Student: The target is the copper chaperone CopZ from Actinomycetota: MARTELLVNGMTCSHCEHAVRAEILTLDGVTGVTVDSTSGEVSVEHEMPLAAEALSAAVEEAGYEVRSSAAARDA

The starting nanobody, numbered sequentially like the target, is: QVQLVESGGSLVQPGGSLRLSCAASGRTFSLDMMGWFRQAPGKEREFVAAIDVGSGRINYADSAKGRFTLSRDNTKNTVYLQMNSLKPDDTAVYYCAAALLERSGNKYTYRWYWGQGTQVTVSS

In silico complex, binder last:
Amino acid sequence: MARTELLVNGMTCSHCEHAVRAEILTLDGVTGVTVDSTSGEVSVEHEMPLAAEALSAAVEEAGYEVRSSAAARDA
Amino acid sequence: QVQLVESGGSLVQPGGSLRLSCAASGRTFSLDMMGWFRQAPGKEREFVAAIDVGSGRINYADSAKGRFTLSRDNTKNTVYLQMNSLKPDDTAVYYCAAALLERSGNKYTYRWYWGQGTQVTVSS
Repeated sequence: MARTELLVNGMTCSHCEHAVRAEILTLDGVTGVTVDSTSGEVSVEHEMPLAAEALSAAVEEAGYEVRSSAAARDA
Repeated sequence: QVQLVESGGSLVQPGGSLRLSCAASGRTFSLDMMGWFRQAPGKEREFVAAIDVGSGRINYADSAKGRFTLSRDNTKNTVYLQMNSLKPDDTAVYYCAAALLERSGNKYTYRWYWGQGTQVTVSS
């Protein structure tokens, strides 16, 4: 069980949360998703590794964008 | 479809080293994630190591850190697991696993594929 944190741009209300959660839940290995549309923070619980491109694809399908400069990750 | 073929599993003595290989093949050779899991008798399958092919980020399970090194041959869709300082607790069937993000028309899927496994036994 692992948890991945990401920031998502473009969410403006709680309706956006359902769309983002629904798309991320389609990714194989995801077991839970928490979305905070106010902060743009998304937390994904998963039991299989998640490729960054897969997360981007799910967020883009919901109509939003993963923060590409992700300087907040400072990884 | 993606097919994964593991090789390199063997019997080794404690303290020894072993290198596992996994070659991926299929209609497309562009994978998004490749890595290794293992399952010892009577235990649950556990994550060992994986690489995010797009970013190059490698993650290791705590049990593998410092002893195992994951690497990838960029030209062949092949990953290797170099295992050093092997202990009896490392005895398991090692499975190669890979994930592919497929885009077709107006939809996408993210799915994991598994190899058949290769046996590693660490025993004196």

Where do they meet?

Tutor: On a patch of target helices and loops, where nonpolar L27, M48, P49, L50, A51 and A54 lie among acidic E23, D28, E53 and E61. The binder approaches with CDR3, helped by CDR1, CDR2 and the framework. Every structure here is a computed model, so every outcome is a prediction, not a measurement.

Student: Round 1 makes two replacements in the binder's CDR3, R111K+W112T. What happens?

Tutor: Predicted affinity decreases sharply, and the binder cannot be placed reliably. R111 only grazes target D28, whereas W112 rests against target D28, M48 and P49. Losing that broad ring is the likelier cause, though the pair leaves this open.

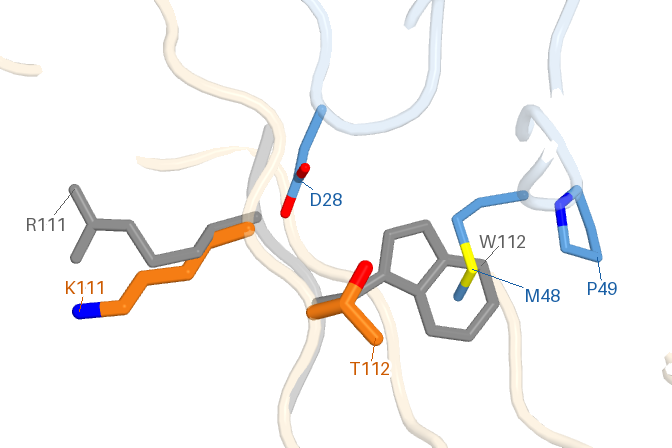
R111K+W112T overlaid on the earlier pose near D28, M48 and P49, with old side chains gray, new ones orange and target residues blue. Dashes in these pictures mark polar contacts in a single prediction; the text counts only contacts that most of the models share.

Student: What about Y110L, also in CDR3?

Tutor: It is predicted to bind far more weakly, with no dependable pose. Y110 lies against target L27, L50, A51 and A54, and hydrogen-bonds to the target backbone at D28, P49 and A51. Leucine is hydrophobic but has neither ring nor hydroxyl.

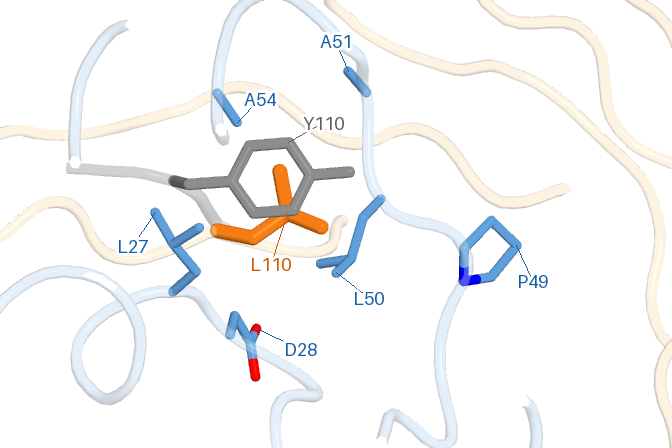
Y110L overlaid on the earlier pose near target L27, L50 and A54.

Student: And L101F+R111N in the same loop?

Tutor: That is a much poorer predicted binder, of uncertain placement. L101 sits against target E53, A54 and A57, where phenylalanine may be too bulky, but the change at 111 could also matter.

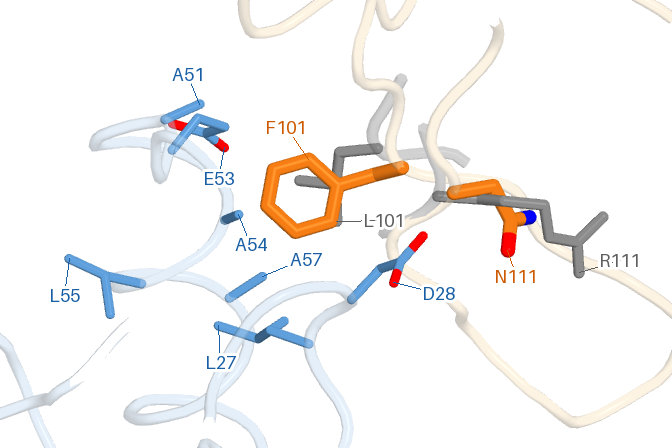
L101F+R111N overlaid on the earlier pose near target D28, E53, A54 and A57.

Student: Round 4 is S55T+K107R, in CDR2 and CDR3.

Tutor: The pair is predicted to boost binding and becomes the current lead. Neither old residue touches the target consistently. T55 now brushes target A52, while R107 has no stable partner, so the contacts explain little and neither replacement can take the credit.

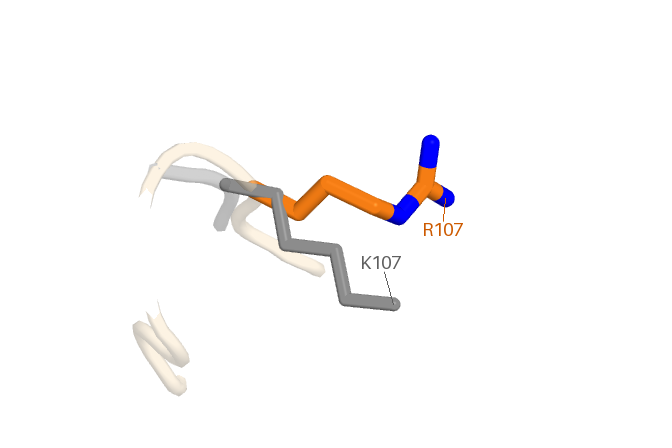
K107R, with no target residue near enough to be drawn.

Student: How does D52Y+Y110V fare on that lead?

Tutor: It is predicted to destabilize the complex severely, leaving no trustworthy pose. It removes both the Y110 ring and CDR2's D52, which touches target A51 and hydrogen-bonds to the backbone of target A52.

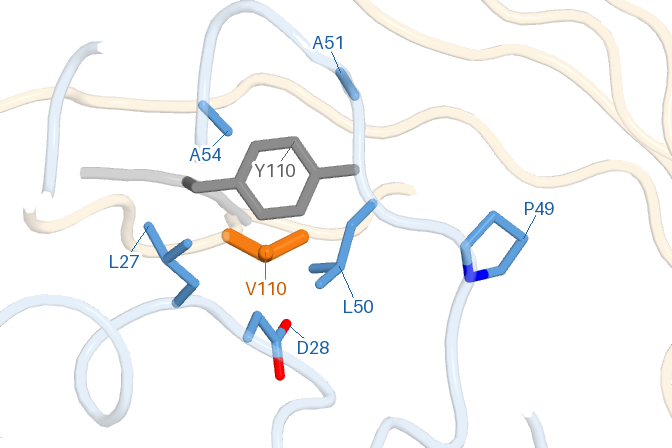
Y110V overlaid on the earlier pose near target L27, P49 and A51.

Student: What does Y110R do?

Tutor: Predicted affinity decreases steeply, and the binding mode is unresolved. Arginine might seem suited to target D28, but the surface under the tyrosine is mostly nonpolar, probably a poor home for a charge.

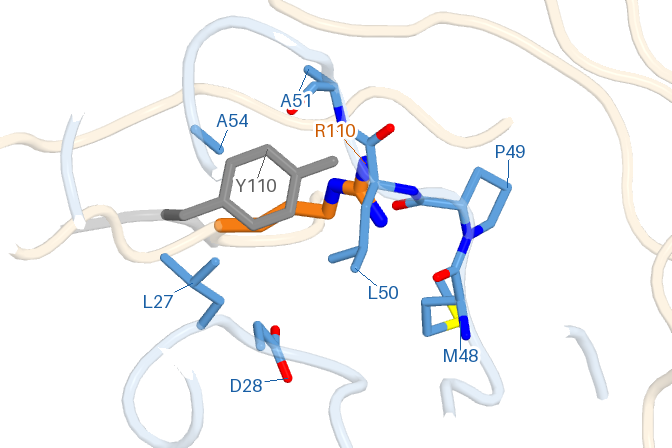
Y110R overlaid on the earlier pose near target L27, D28 and L50.

Student: And Y110K?

Tutor: It too is predicted to bind much more weakly, without a clear placement. Lysine's flexible chain presumably cannot cover target L27 and A54 as a flat ring does.

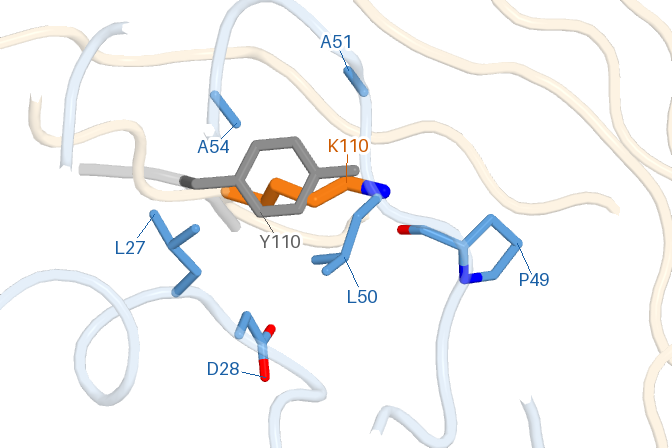
Y110K overlaid on the earlier pose near target L27, A51 and A54.

Student: Round 8 takes Y110V alone.

Tutor: That is predicted to diminish binding greatly, again with no reliable pose. Valine is probably too short to span the tyrosine's site. It suffices for a loss like round 5's, so the effect of D52Y remains unknown.

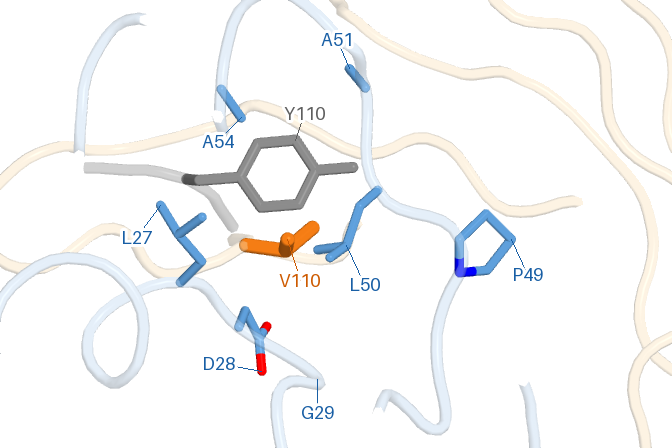
Y110V overlaid on the earlier pose near target L27, D28 and L50.

Student: What about A50G in CDR2?

Tutor: It gives a far poorer predicted binder. Binder A50 presses its methyl against target P49, which glycine hardly reaches. The pose shifts: binder M33 and F47 pick up target M48, but F37 loses target P49 and M33 loses target L50. The methyl seems to help seat the binder.

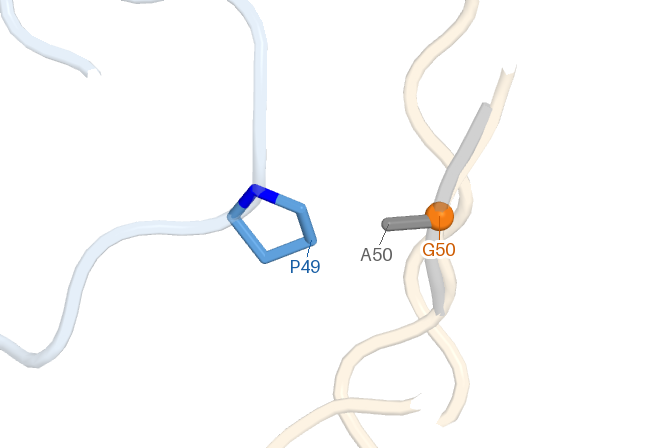
A50G beside target P49, with the old binder overlaid on the new pose.

Student: Round 10 is W112M.

Tutor: Predicted affinity is essentially unchanged, and the lead stays. The pose is different, however. Instead of target D28, M48 and P49, M112 meets target L25 and T31, with a backbone hydrogen bond to T31. So methionine is not shown to do tryptophan's job.

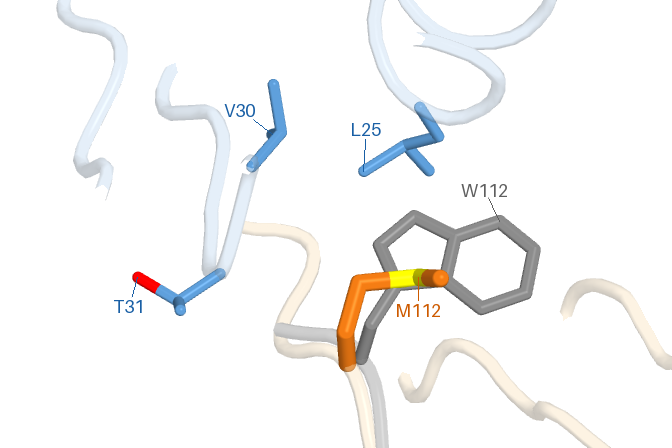
W112M near target L25, V30 and T31, with the old binder overlaid on the new pose.

Student: And W112N?

Tutor: It is predicted to destabilize the complex badly, and no convincing arrangement emerges. Small, polar asparagine is probably a poor cover for target M48 and P49.

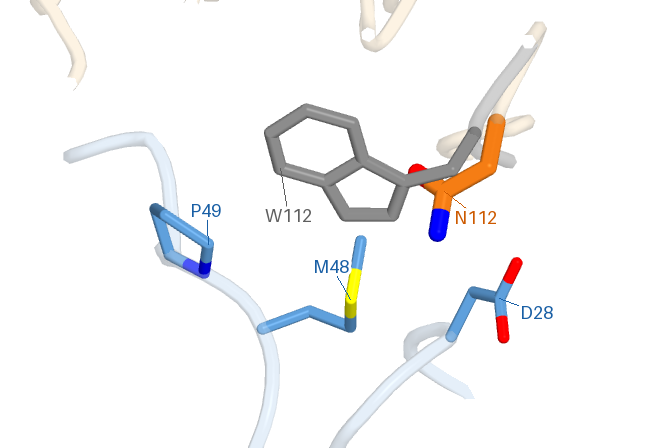
W112N overlaid on the earlier pose near target D28, M48 and P49.

Student: What comes of R103S+Y110Q, both in CDR3?

Tutor: The pair is predicted to bind far more weakly, in no well-defined pose. R103 has no lasting target contact in this lead, so suspicion falls on losing the Y110 ring, though that is not isolated.

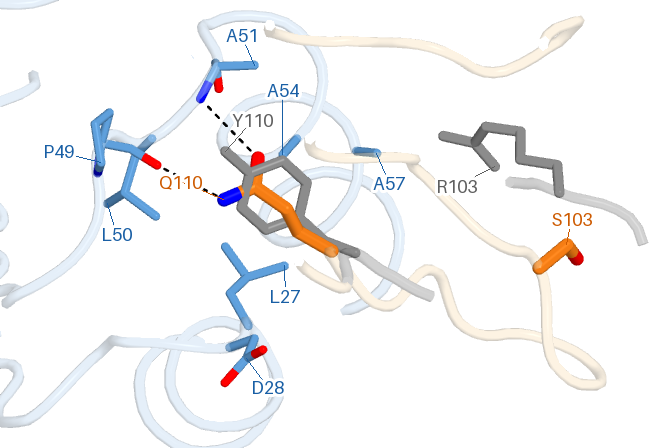
R103S+Y110Q near target L27, D28, L50 and A54.

Student: Round 13 is Y110P.

Tutor: Predicted affinity decreases drastically, and the placement is uncertain. Besides removing the aromatic ring, proline lacks a backbone NH, which may disrupt the backbone pairing with target D28.

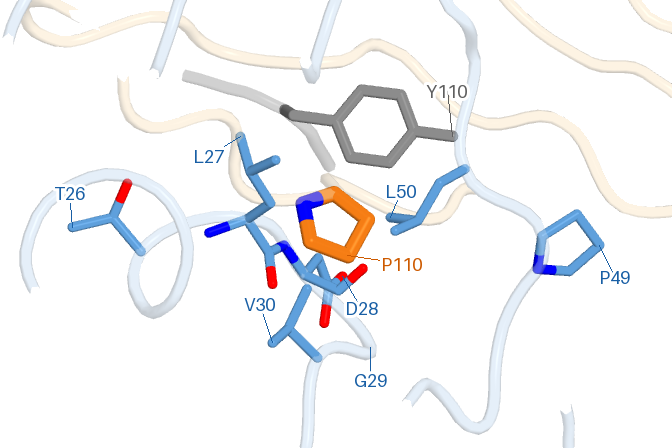
Y110P overlaid on the earlier pose near target L27, D28 and P49.

Student: How about A50T?

Tutor: It is predicted to diminish binding, though less than glycine. Threonine still touches target P49, so no lost contact explains it. Perhaps the space suits a methyl better than a branched, polar group.

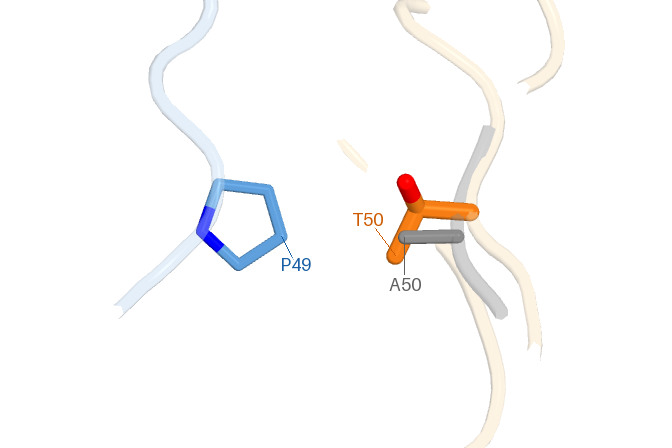
A50T beside target P49.

Student: And Y110L+W112D?

Tutor: This is a much poorer predicted binder, with no credible pose. Y110L is already costly alone, and aspartate at 112 would also put a negative charge near target D28.

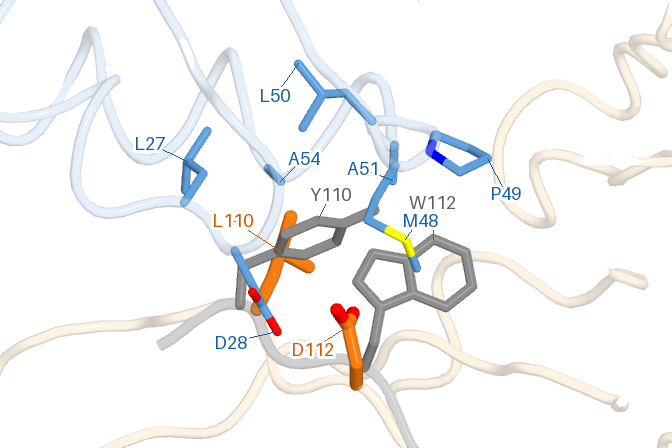
Y110L+W112D overlaid on the earlier pose near target D28, M48 and P49.

Student: Round 16 combines CDR1 and CDR3 replacements, D32T+Y110H.

Tutor: It is predicted to bind more weakly, though less drastically than the other variants at 110. Histidine keeps target L27, A54 and the backbone bond to D28, but loses L50 and the backbone bonds to P49 and A51. Binder Y108 also loses a hydrogen bond to target E23, while T32 settles against target A51. A smaller ring may partly substitute, but the two effects cannot be separated.

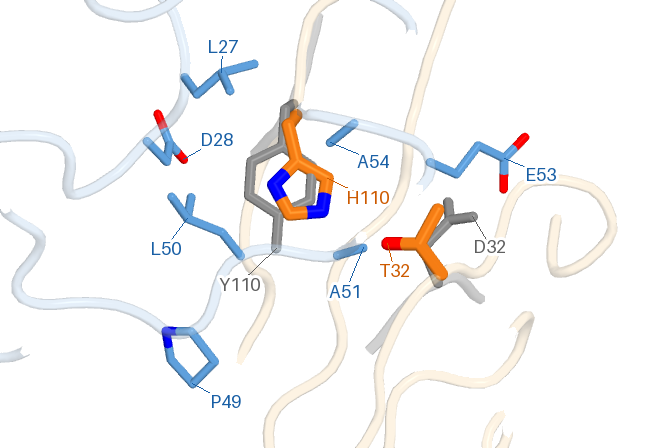
D32T+Y110H near target L27, A51, E53 and A54.

Student: What does L101V do?

Tutor: It is predicted to stabilize the complex and becomes the current lead. Valine keeps target E53 and A54 while giving up A57. Binder R103 now forms a salt bridge with target E53, which binder D32 also contacts. The shorter side chain may let the loop settle into that pairing.

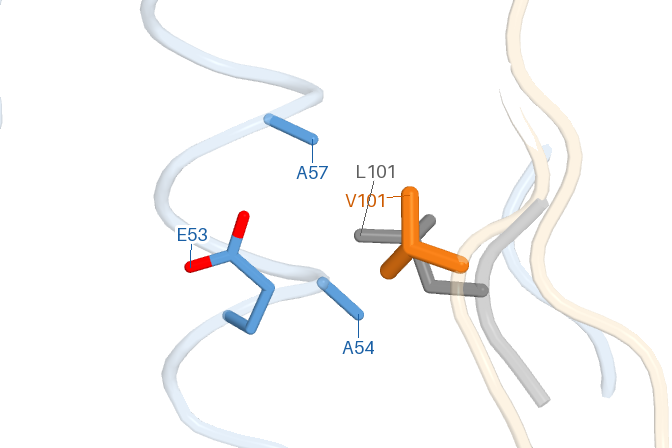
L101V near target E53, A54 and A57.

Student: And D32A on that lead?

Tutor: Predicted affinity increases, making this the current lead. D32 lies against target E53, acid against acid, so alanine plausibly relieves repulsion while only skimming A51 and E53. Binder D52 also gains contact with target A51, and Y110 with target D28.

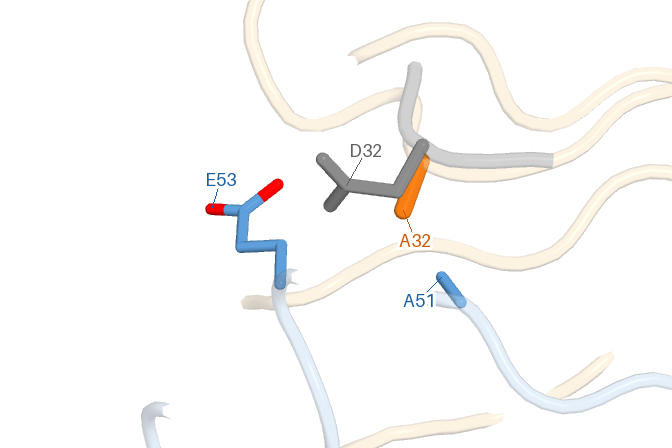
D32A near target A51 and E53.

Student: Round 19 is N106S, in CDR3.

Tutor: Predicted binding is about the same, so the lead stays. Both side chains merely graze target E61, leaving little to gain or lose.

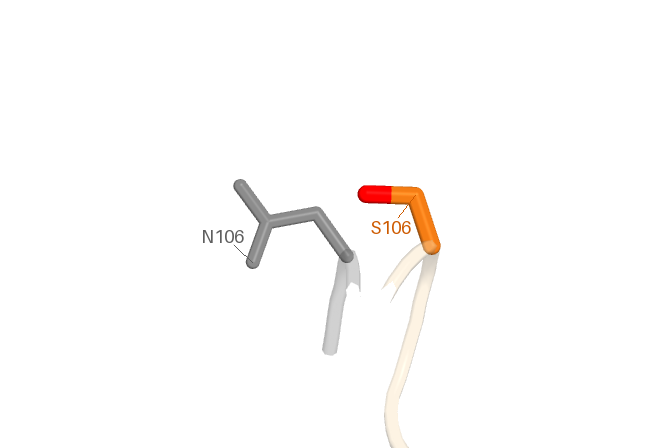
N106S, with no target residue near enough to be drawn.

Student: Which design is best overall?

Tutor: The one carrying D32A+S55T+L101V+K107R, predicted to bind far more tightly than the start, with a confidently modeled interface: QVQLVESGGSLVQPGGSLRLSCAASGRTFSLAMMGWFRQAPGKEREFVAAIDVGTGRINYADSAKGRFTLSRDNTKNTVYLQMNSLKPDDTAVYYCAAALVERSGNRYTYRWYWGQGTQVTVSS

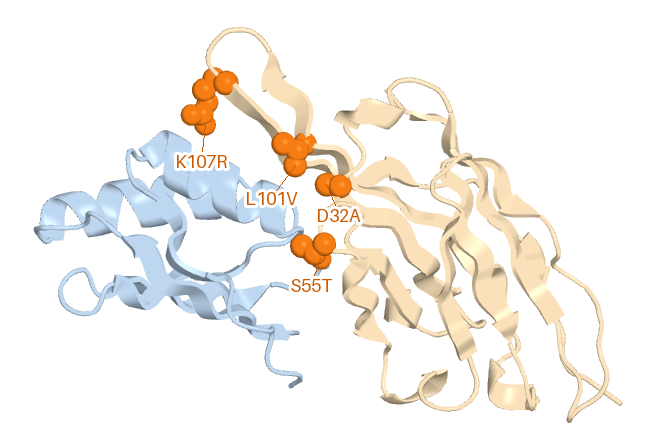
The whole final complex, with the target pale blue, the binder pale orange and side chains that differ from the start as orange spheres.

Student: What does this target want from a binder?

Tutor: The predictions favor aromatic side chains over its nonpolar patch. Binder Y110 covers target L27, L50, A51 and A54 and bonds to nearby backbone, and no substitute tried matches it. W112 covers target M48 and P49, supported by binder M33, F37, F47 and W114. Y108, never varied, hydrogen-bonds to target E23 and T26.

Around that core, they favor alanine at binder positions 32 and 50 and compact valine at 101. Positive charge appears to suit the acidic rim: in the final model, binder R103 pairs with target E53, and R107 with target E23 and E61, although neither arginine is tested alone.

They argue against losing the ring at 110, a small polar residue at 112, glycine or threonine at 50, and an acid facing target E53.